Student: The target is 8-oxo-dGTP diphosphatase from Desulfonatronovibrio.

Target sequence: MEWIKVAAGIVVKESLVLIVKRPPGKTLAGFWEFPGGKAEPGESVENALKRELQEEISIKPVDFWLWTSIKKSYDHINAHVHFFIVNSFEGQVHSREKQELIWIHPADINEKDFLPADREILKKVVHIL

Starting minibinder: MTFRELLKEKADELAVEYGLTEEQSYELFEEQVEKMRELGFEKQEVNASTRSAFNFFLRMLGVKVKEVAAAQ

The two are predicted to dock like this:
Amino acid sequence: MEWIKVAAGIVVKESLVLIVKRPPGKTLAGFWEFPGGKAEPGESVENALKRELQEEISIKPVDFWLWTSIKKSYDHINAHVHFFIVNSFEGQVHSREKQELIWIHPADINEKDFLPADREILKKVVHIL
Amino acid sequence: MTFRELLKEKADELAVEYGLTEEQSYELFEEQVEKMRELGFEKQEVNASTRSAFNFFLRMLGVKVKEVAAAQ
């Protein structure tokens, strides 16, 4: 079974990170997560990151790096999620897809409200910031 | 130059710029080095492929230095 490539951005501004709320109609709607999405056919995860951040929150990542990745299975989908840390970006963050957005210190994120499969990543983010 | 070595140079520059004592600067520097070590970067060379990762640690150090300076 093939692993679907997913890009996620840990967008940092000072000590804060940007999180988004999964919209109604999606699996696990209402949980918070880092912004991102699936790579399209033939698209690199780096390009998927750039496209998804522009489409969802109106920013262009400028200084960013692939930090880590995880393989997870949920809802009959096998996803290989690549987490980029985004040190800097151009543009002003605002939702283009009617998602709730919040800038928040990682330690203030209620783990129980965060996407269950990504809680291990959240703990690591709390530690490195 | 390794992550640790370059961060030390930058930490010294920041301490002068923001008026931190040597003790304050060392504590903040060592905190960042511990994170570099845990993530496997401490002894890596800073080059074109690792620059963005280094920039992350440097920006986090800068945030902490400014917080300490503002509290004085």

All structures and effects on binding here are computed from a model's view of the interface, not measured.

Tell me whether L6K with G62E leaves the binder binding the target better or worse than the starting design.

Tutor: Better, by prediction. Binder position 6 lies in helix 1 and position 62 in helix 3, and neither keeps steady contact with the target before or after. The contacts therefore don't explain the gain, and neither replacement can be credited alone. Both enter the working design.

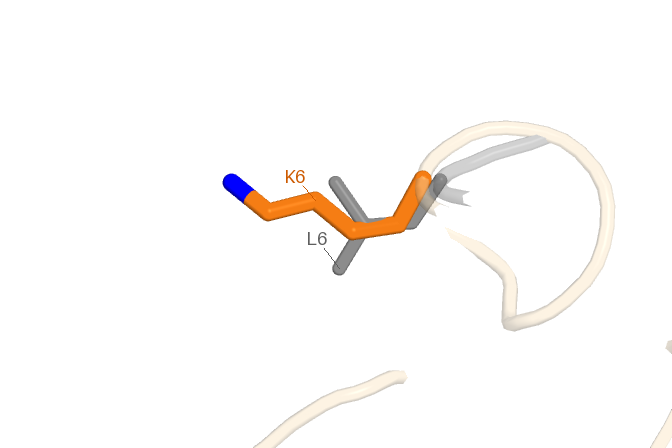
L6K, with the old side chain gray and the new one orange; target residues, blue in close-ups, are too distant to appear here. Here and below, any dashes link polar atoms that lie close in one sampled model; the text follows the consensus of the predictions, so the two can differ.

Student: Does combining E38Q, S52V and F56W weaken the interaction?

Tutor: Yes, it is predicted to weaken greatly, and the binder can no longer be placed reliably. In the working design, S52 in helix 3 hydrogen-bonds to target D63 and the F64 backbone, while binder F56 nestles among target W65, I85, I128 and L129. Valine lacks the hydroxyl and tryptophan may crowd that patch, though this step cannot separate them from E38Q. None is kept.

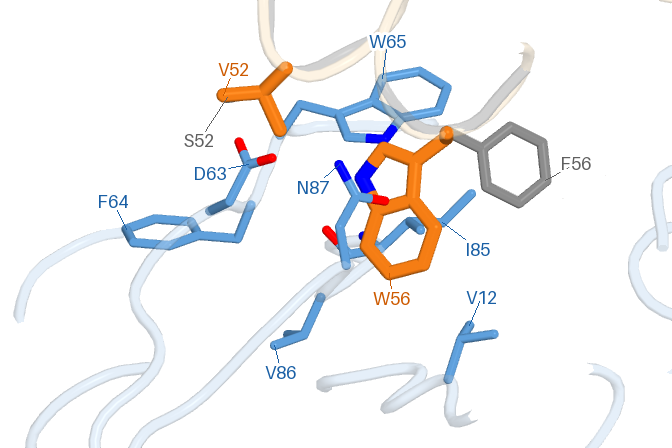
F56W and S52V laid onto the earlier pose, near target D63, F64, W65 and I85.

Student: Would the K35R, E38V, S52T variant be a stronger or a weaker candidate for binding?

Tutor: Much weaker, the model suggests, with no dependable bound arrangement. In binder helix 2, K35 rests against target I128 and E38 hydrogen-bonds to target H127, a bond valine's side chain cannot make. Threonine keeps a hydroxyl at 52, but its extra methyl may fit poorly beside target W65. The cause is unresolved, and the working design stands.

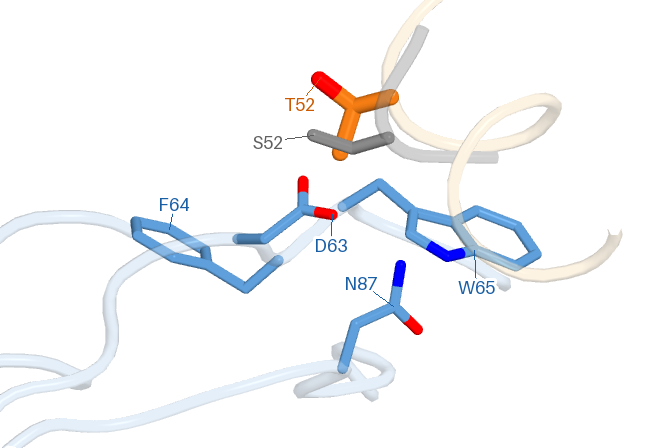
S52T beside target D63, F64, W65 and N87.

Student: Tell me whether F56Y with M60K makes binding better or worse than in the working design.

Tutor: Far worse in the prediction, which leaves the binder's position uncertain. Binder F56 and M60, a turn apart on helix 3, both touch target L129. Adding a hydroxyl and a charge to this nonpolar patch plausibly makes it costlier to bury. Both are dropped.

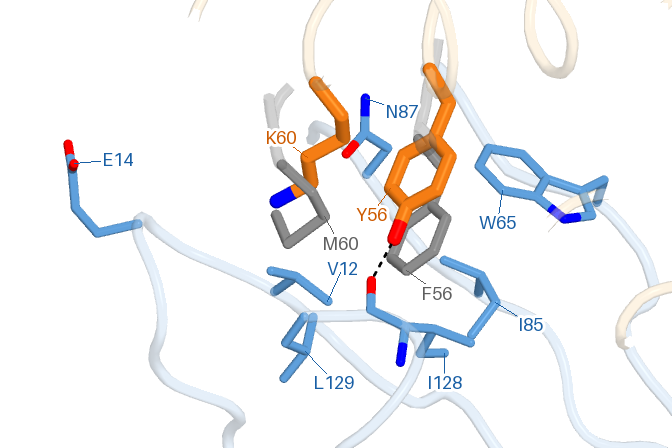
F56Y and M60K with target W65, I85, I128 and L129.

Student: Does S52F with F56Y weaken the interaction?

Tutor: Yes, the computed interaction is much weaker, and no trustworthy complex emerges. Phenylalanine at 52 puts a large ring where a small hydroxyl bonds to target D63, and tyrosine again brings a polar tip toward the target's hydrophobic patch. Either could be responsible, and neither is carried forward.

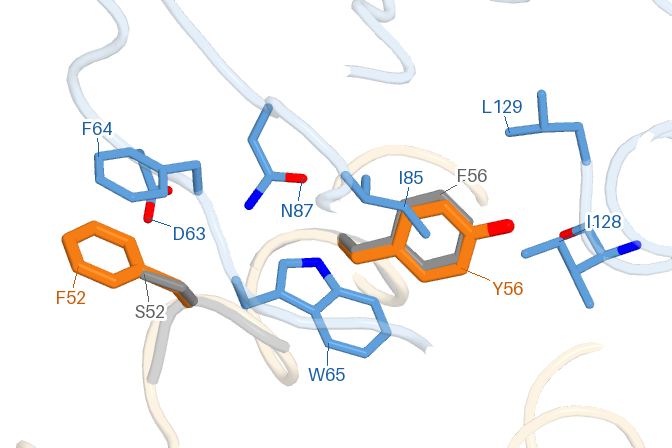
S52F and F56Y overlaid on the earlier pose, with target D63, W65, I85 and I128.

Student: Would L39W with S52H make a stronger or a weaker candidate?

Tutor: Weaker, as modelled, despite added contact. L39 in helix 2 touches target I128, and tryptophan extends this to W67, T68 and K124. Binder H52 still bonds to target D63 but loses serine's bond to the F64 backbone, while binder F57 newly meets target I128. The lost bond or the strain of fitting two rings may outweigh the extra packing. The working design stays.

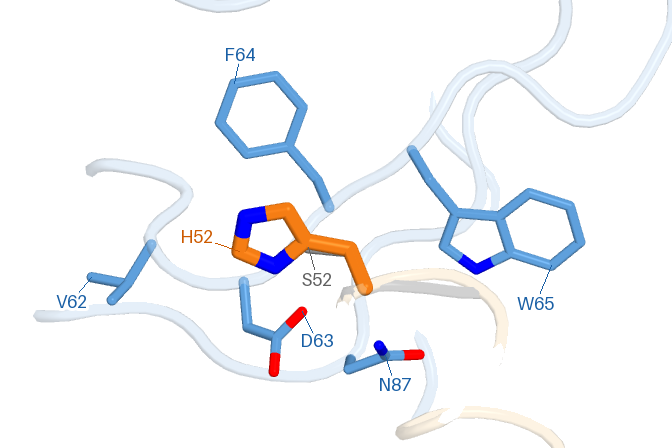
S52H among target D63, F64, W65 and N87.

Student: Do E38M and K64P leave the binder binding better or worse?

Tutor: Worse, according to the prediction. Methionine still leans on target H127 but gives up glutamate's hydrogen bond. Binder K64 only grazes target L129, and proline makes no lasting contact. Proline also lacks a backbone NH and may disturb helix 3, though the pair doesn't isolate that effect. Both are set aside.

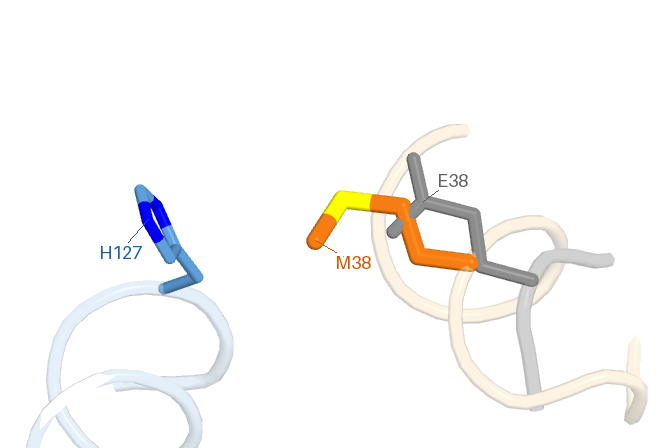
E38M next to target H127.

Student: Does A53R with R59K weaken the interaction?

Tutor: Yes, predicted binding falls sharply. Both helix 3 positions keep their partners, 53 against target W65 and 59 against target N87, so the contacts don't explain the drop. One possibility is that a long, charged arginine sits badly where alanine lets the helix approach the tryptophan closely. Neither is kept.

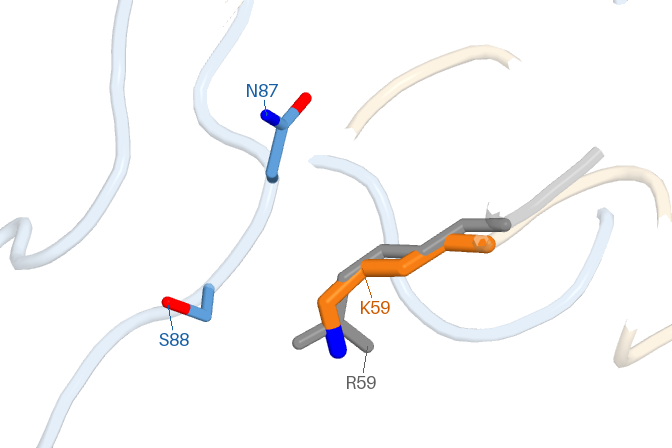
R59K near target N87 and S88.

Student: Would the S52F, F56R variant be a stronger or a weaker candidate?

Tutor: Far weaker, it seems, as the model settles on no convincing placement. Arginine brings a charge where the binder's F56 ring meets target W65, I85, I128 and L129, and S52F removes serine's side-chain hydrogen bonds. Both are plausible costs, so the cause remains open. The working design is unchanged.

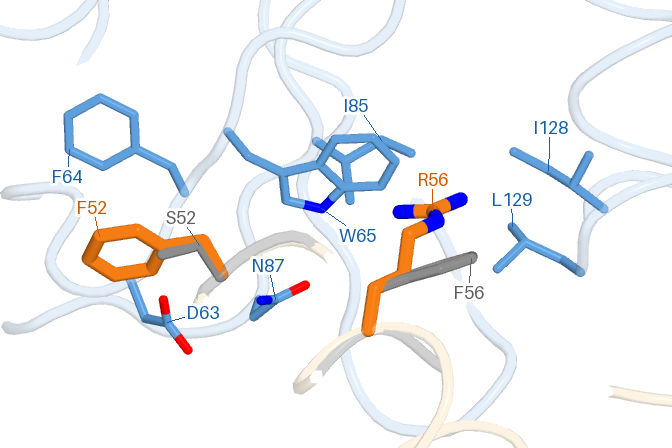
F56R and S52F superimposed on the earlier pose, with target D63, W65, I85 and L129.

Student: Tell me whether E38Q alone leaves binding better or worse.

Tutor: Neither; predicted binding looks about equal. Glutamate bonds to and rests against target H127, whereas glutamine has no steady partner, so that contact appears dispensable. This also points to S52V, F56W or both as the trouble in the second step. The working design retains E38.

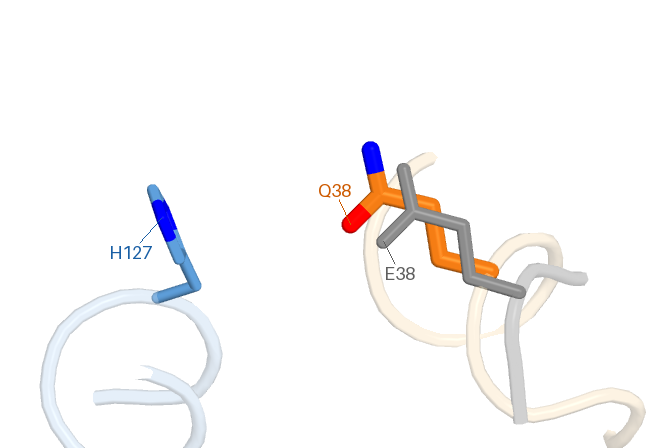
E38Q with target H127.

Student: Does R59Q weaken the interaction?

Tutor: No, the modelled interaction tightens. In the working design, R59 simply lies against target N87, while glutamine hydrogen-bonds to that residue's backbone. A shorter, neutral amide probably suits this spot on the target's strand better than a long, charged side chain. As the only replacement, R59Q earns the credit, and it joins the working design.

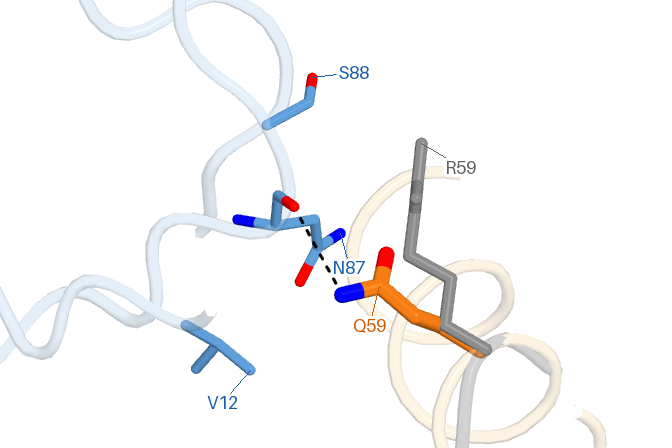
R59Q beside target V12, N87 and S88.

Student: Would the S52G variant be a stronger or a weaker candidate?

Tutor: Neither; it is predicted to be equivalent. Serine's bonds to target D63 and F64 disappear, but glycine uses its own backbone to keep the bond to target N87 and add one to W65. Having no side chain may permit a close approach that repays the loss. S52 stays for now.

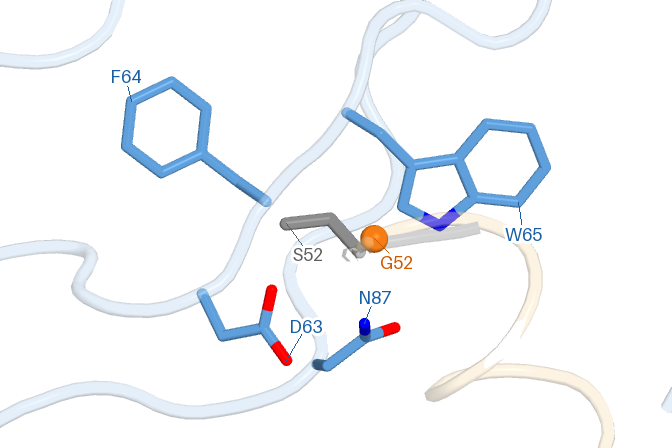
S52G with target D63, F64, W65 and N87.

Student: Is binding better or worse with M60R and K64M?

Tutor: Worse, the model indicates. Arginine at 60 preserves the contact with target L129 and adds a hydrogen bond to the target's E14 backbone. Methionine at 64, however, loses the bond that lysine now makes to the L129 backbone. That loss, or placing a charge beside leucine, may outweigh the new bond. Neither is adopted.

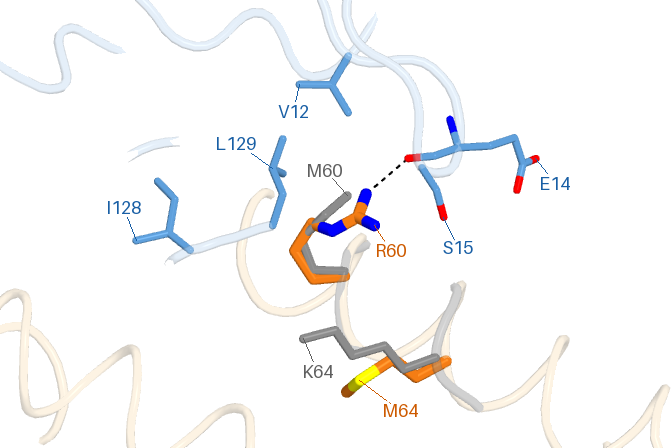
M60R and K64M near target E14, I128 and L129.

Student: Do S52A, N55Y and K64R together weaken the interaction?

Tutor: Yes, severely in the prediction, with no reliable docking. All three original helix 3 residues make hydrogen bonds: S52 and N55 to target D63, and K64 to the target's L129 backbone. Since glycine is tolerated at 52, losing the hydroxyl alone is an unlikely explanation. Changing both D63 partners, or adding tyrosine's bulk, may matter more. All are discarded.

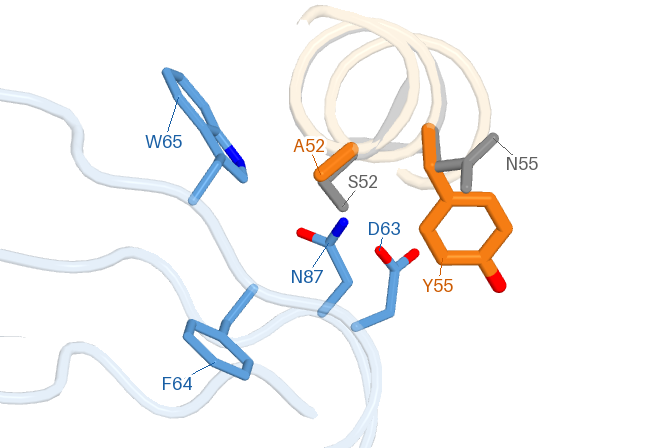
S52A and N55Y laid onto the earlier pose, beside target D63, F64, W65 and N87.

Student: Would F56Y with Q59K be a stronger or a weaker candidate?

Tutor: Much weaker, by prediction, and how it would sit is unclear. Lysine removes the amide that bonds to the target's N87 backbone. Tyrosine at 56 has now fared badly with three different companions, which suggests that its hydroxyl is unwelcome in the target's nonpolar patch, though it never appears alone. F56 and Q59 remain.

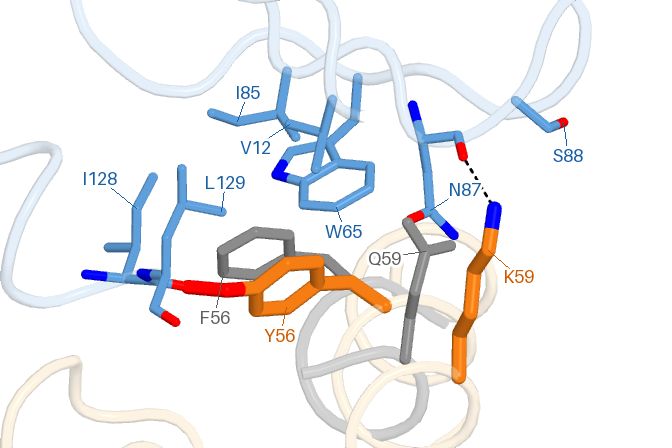
F56Y and Q59K with target W65, I85, N87 and L129.

Student: Tell me whether L39E, F41L and S52G leave binding better or worse.

Tutor: Better, as computed. Binder L39 only brushes target W67 and I128, whereas glutamate lies against both and hydrogen-bonds to W67, presumably through the ring NH. In a binder loop, F41L gives up contact with target W65. Binder G52 again makes backbone bonds to target W65 and N87, and binder F57 gains contact with target I128. Since S52G alone is neutral, L39E is an appealing explanation, but it isn't isolated. All three enter the working design.

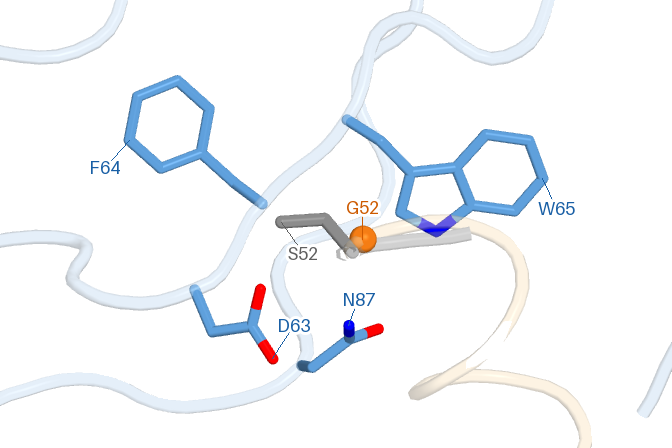
S52G facing target D63, F64, W65 and N87.

Student: Does the combination of E38H, Q59T and M60F weaken the interaction?

Tutor: Yes, a large loss is predicted. Histidine touches target H127 without the hydrogen bond, and the shorter threonine loses hold of target N87. Phenylalanine at 60 reaches target V12 and S15 as well as L129, but binder V63 loses target E14 and binder K64 loses its bond to the L129 backbone. The ring may be propping that end of helix 3 away. None is retained.

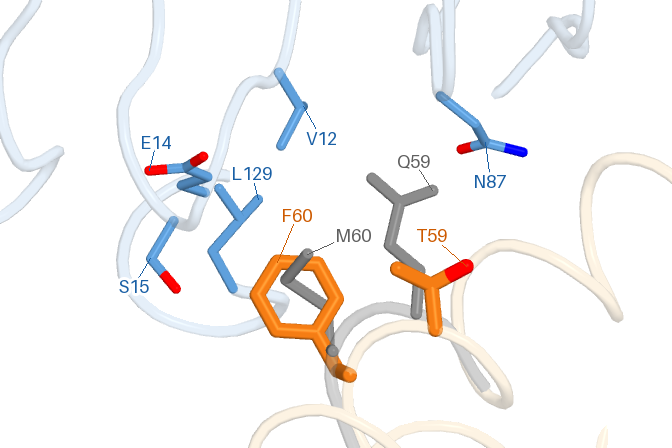
M60F and Q59T among target V12, E14, S15, N87 and L129.

Student: Would the E38K, A53L variant be a stronger or a weaker candidate?

Tutor: Far weaker is the expectation, with no credible bound position. E38K reverses the charge beside target H127, and A53L adds bulk where a lone methyl meets target W65. Together with the A53R step, this hints that 53 must stay small, although both steps include another replacement. The working design holds.

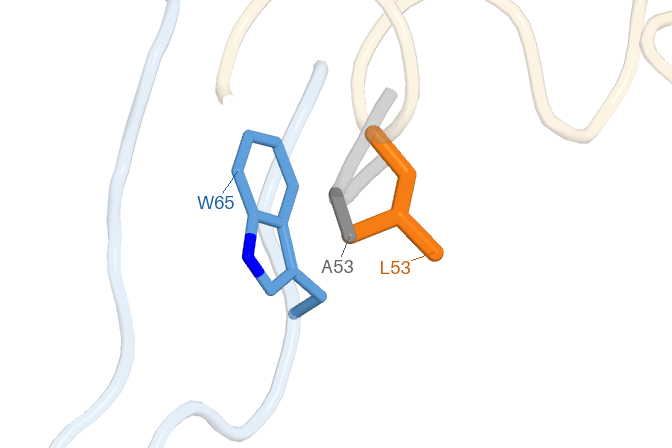
A53L against target W65.

Student: Which design comes out best overall?

Tutor: The one carrying L6K, L39E, F41L, S52G, R59Q and G62E. It is predicted to bind far better than the start, with a confidently modelled interface.

Its sequence: MTFREKLKEKADELAVEYGLTEEQSYELFEEQVEKMREEGLEKQEVNASTRGAFNFFLQMLEVKVKEVAAAQ

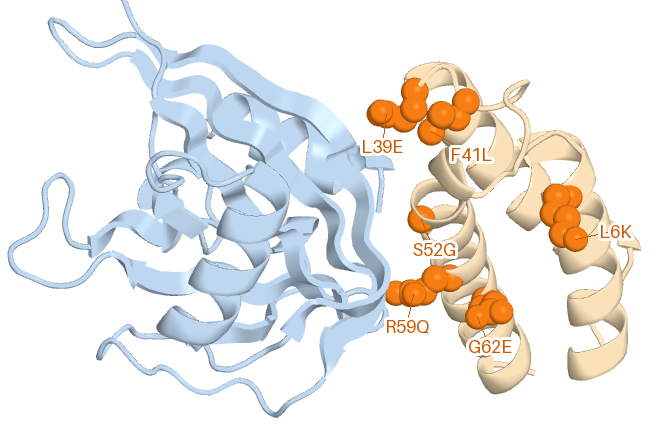
The whole final complex, target pale blue and binder pale orange, with side chains that differ from the start as orange spheres.

Student: What does this target want from a binder?

Tutor: The predictions favor a helix that covers the target's W65, I85, I128 and L129 with nonpolar side chains: phenylalanine at binder position 56, supported by A53, F57 and M60. At binder 52, they favor glycine or serine, small residues that hydrogen-bond at close range.

Around that core, they favor polar partners: binder N55 for target D63, Q59 for the target's N87 backbone, E39 for target W67, and K35 and K64 for the target's L129 backbone. Only Q59 shows its benefit in isolation, and binder E38's bond to target H127 appears optional.

They disfavor bulk at binder 52 and 53, a larger or more polar residue at 56, a charge or ring at 60, and giving up the hydrogen bonds at 55, 59 and 64. Those warnings come from combined replacements, so each is an inference. Extra contact from a bigger side chain is no assurance of better predicted binding.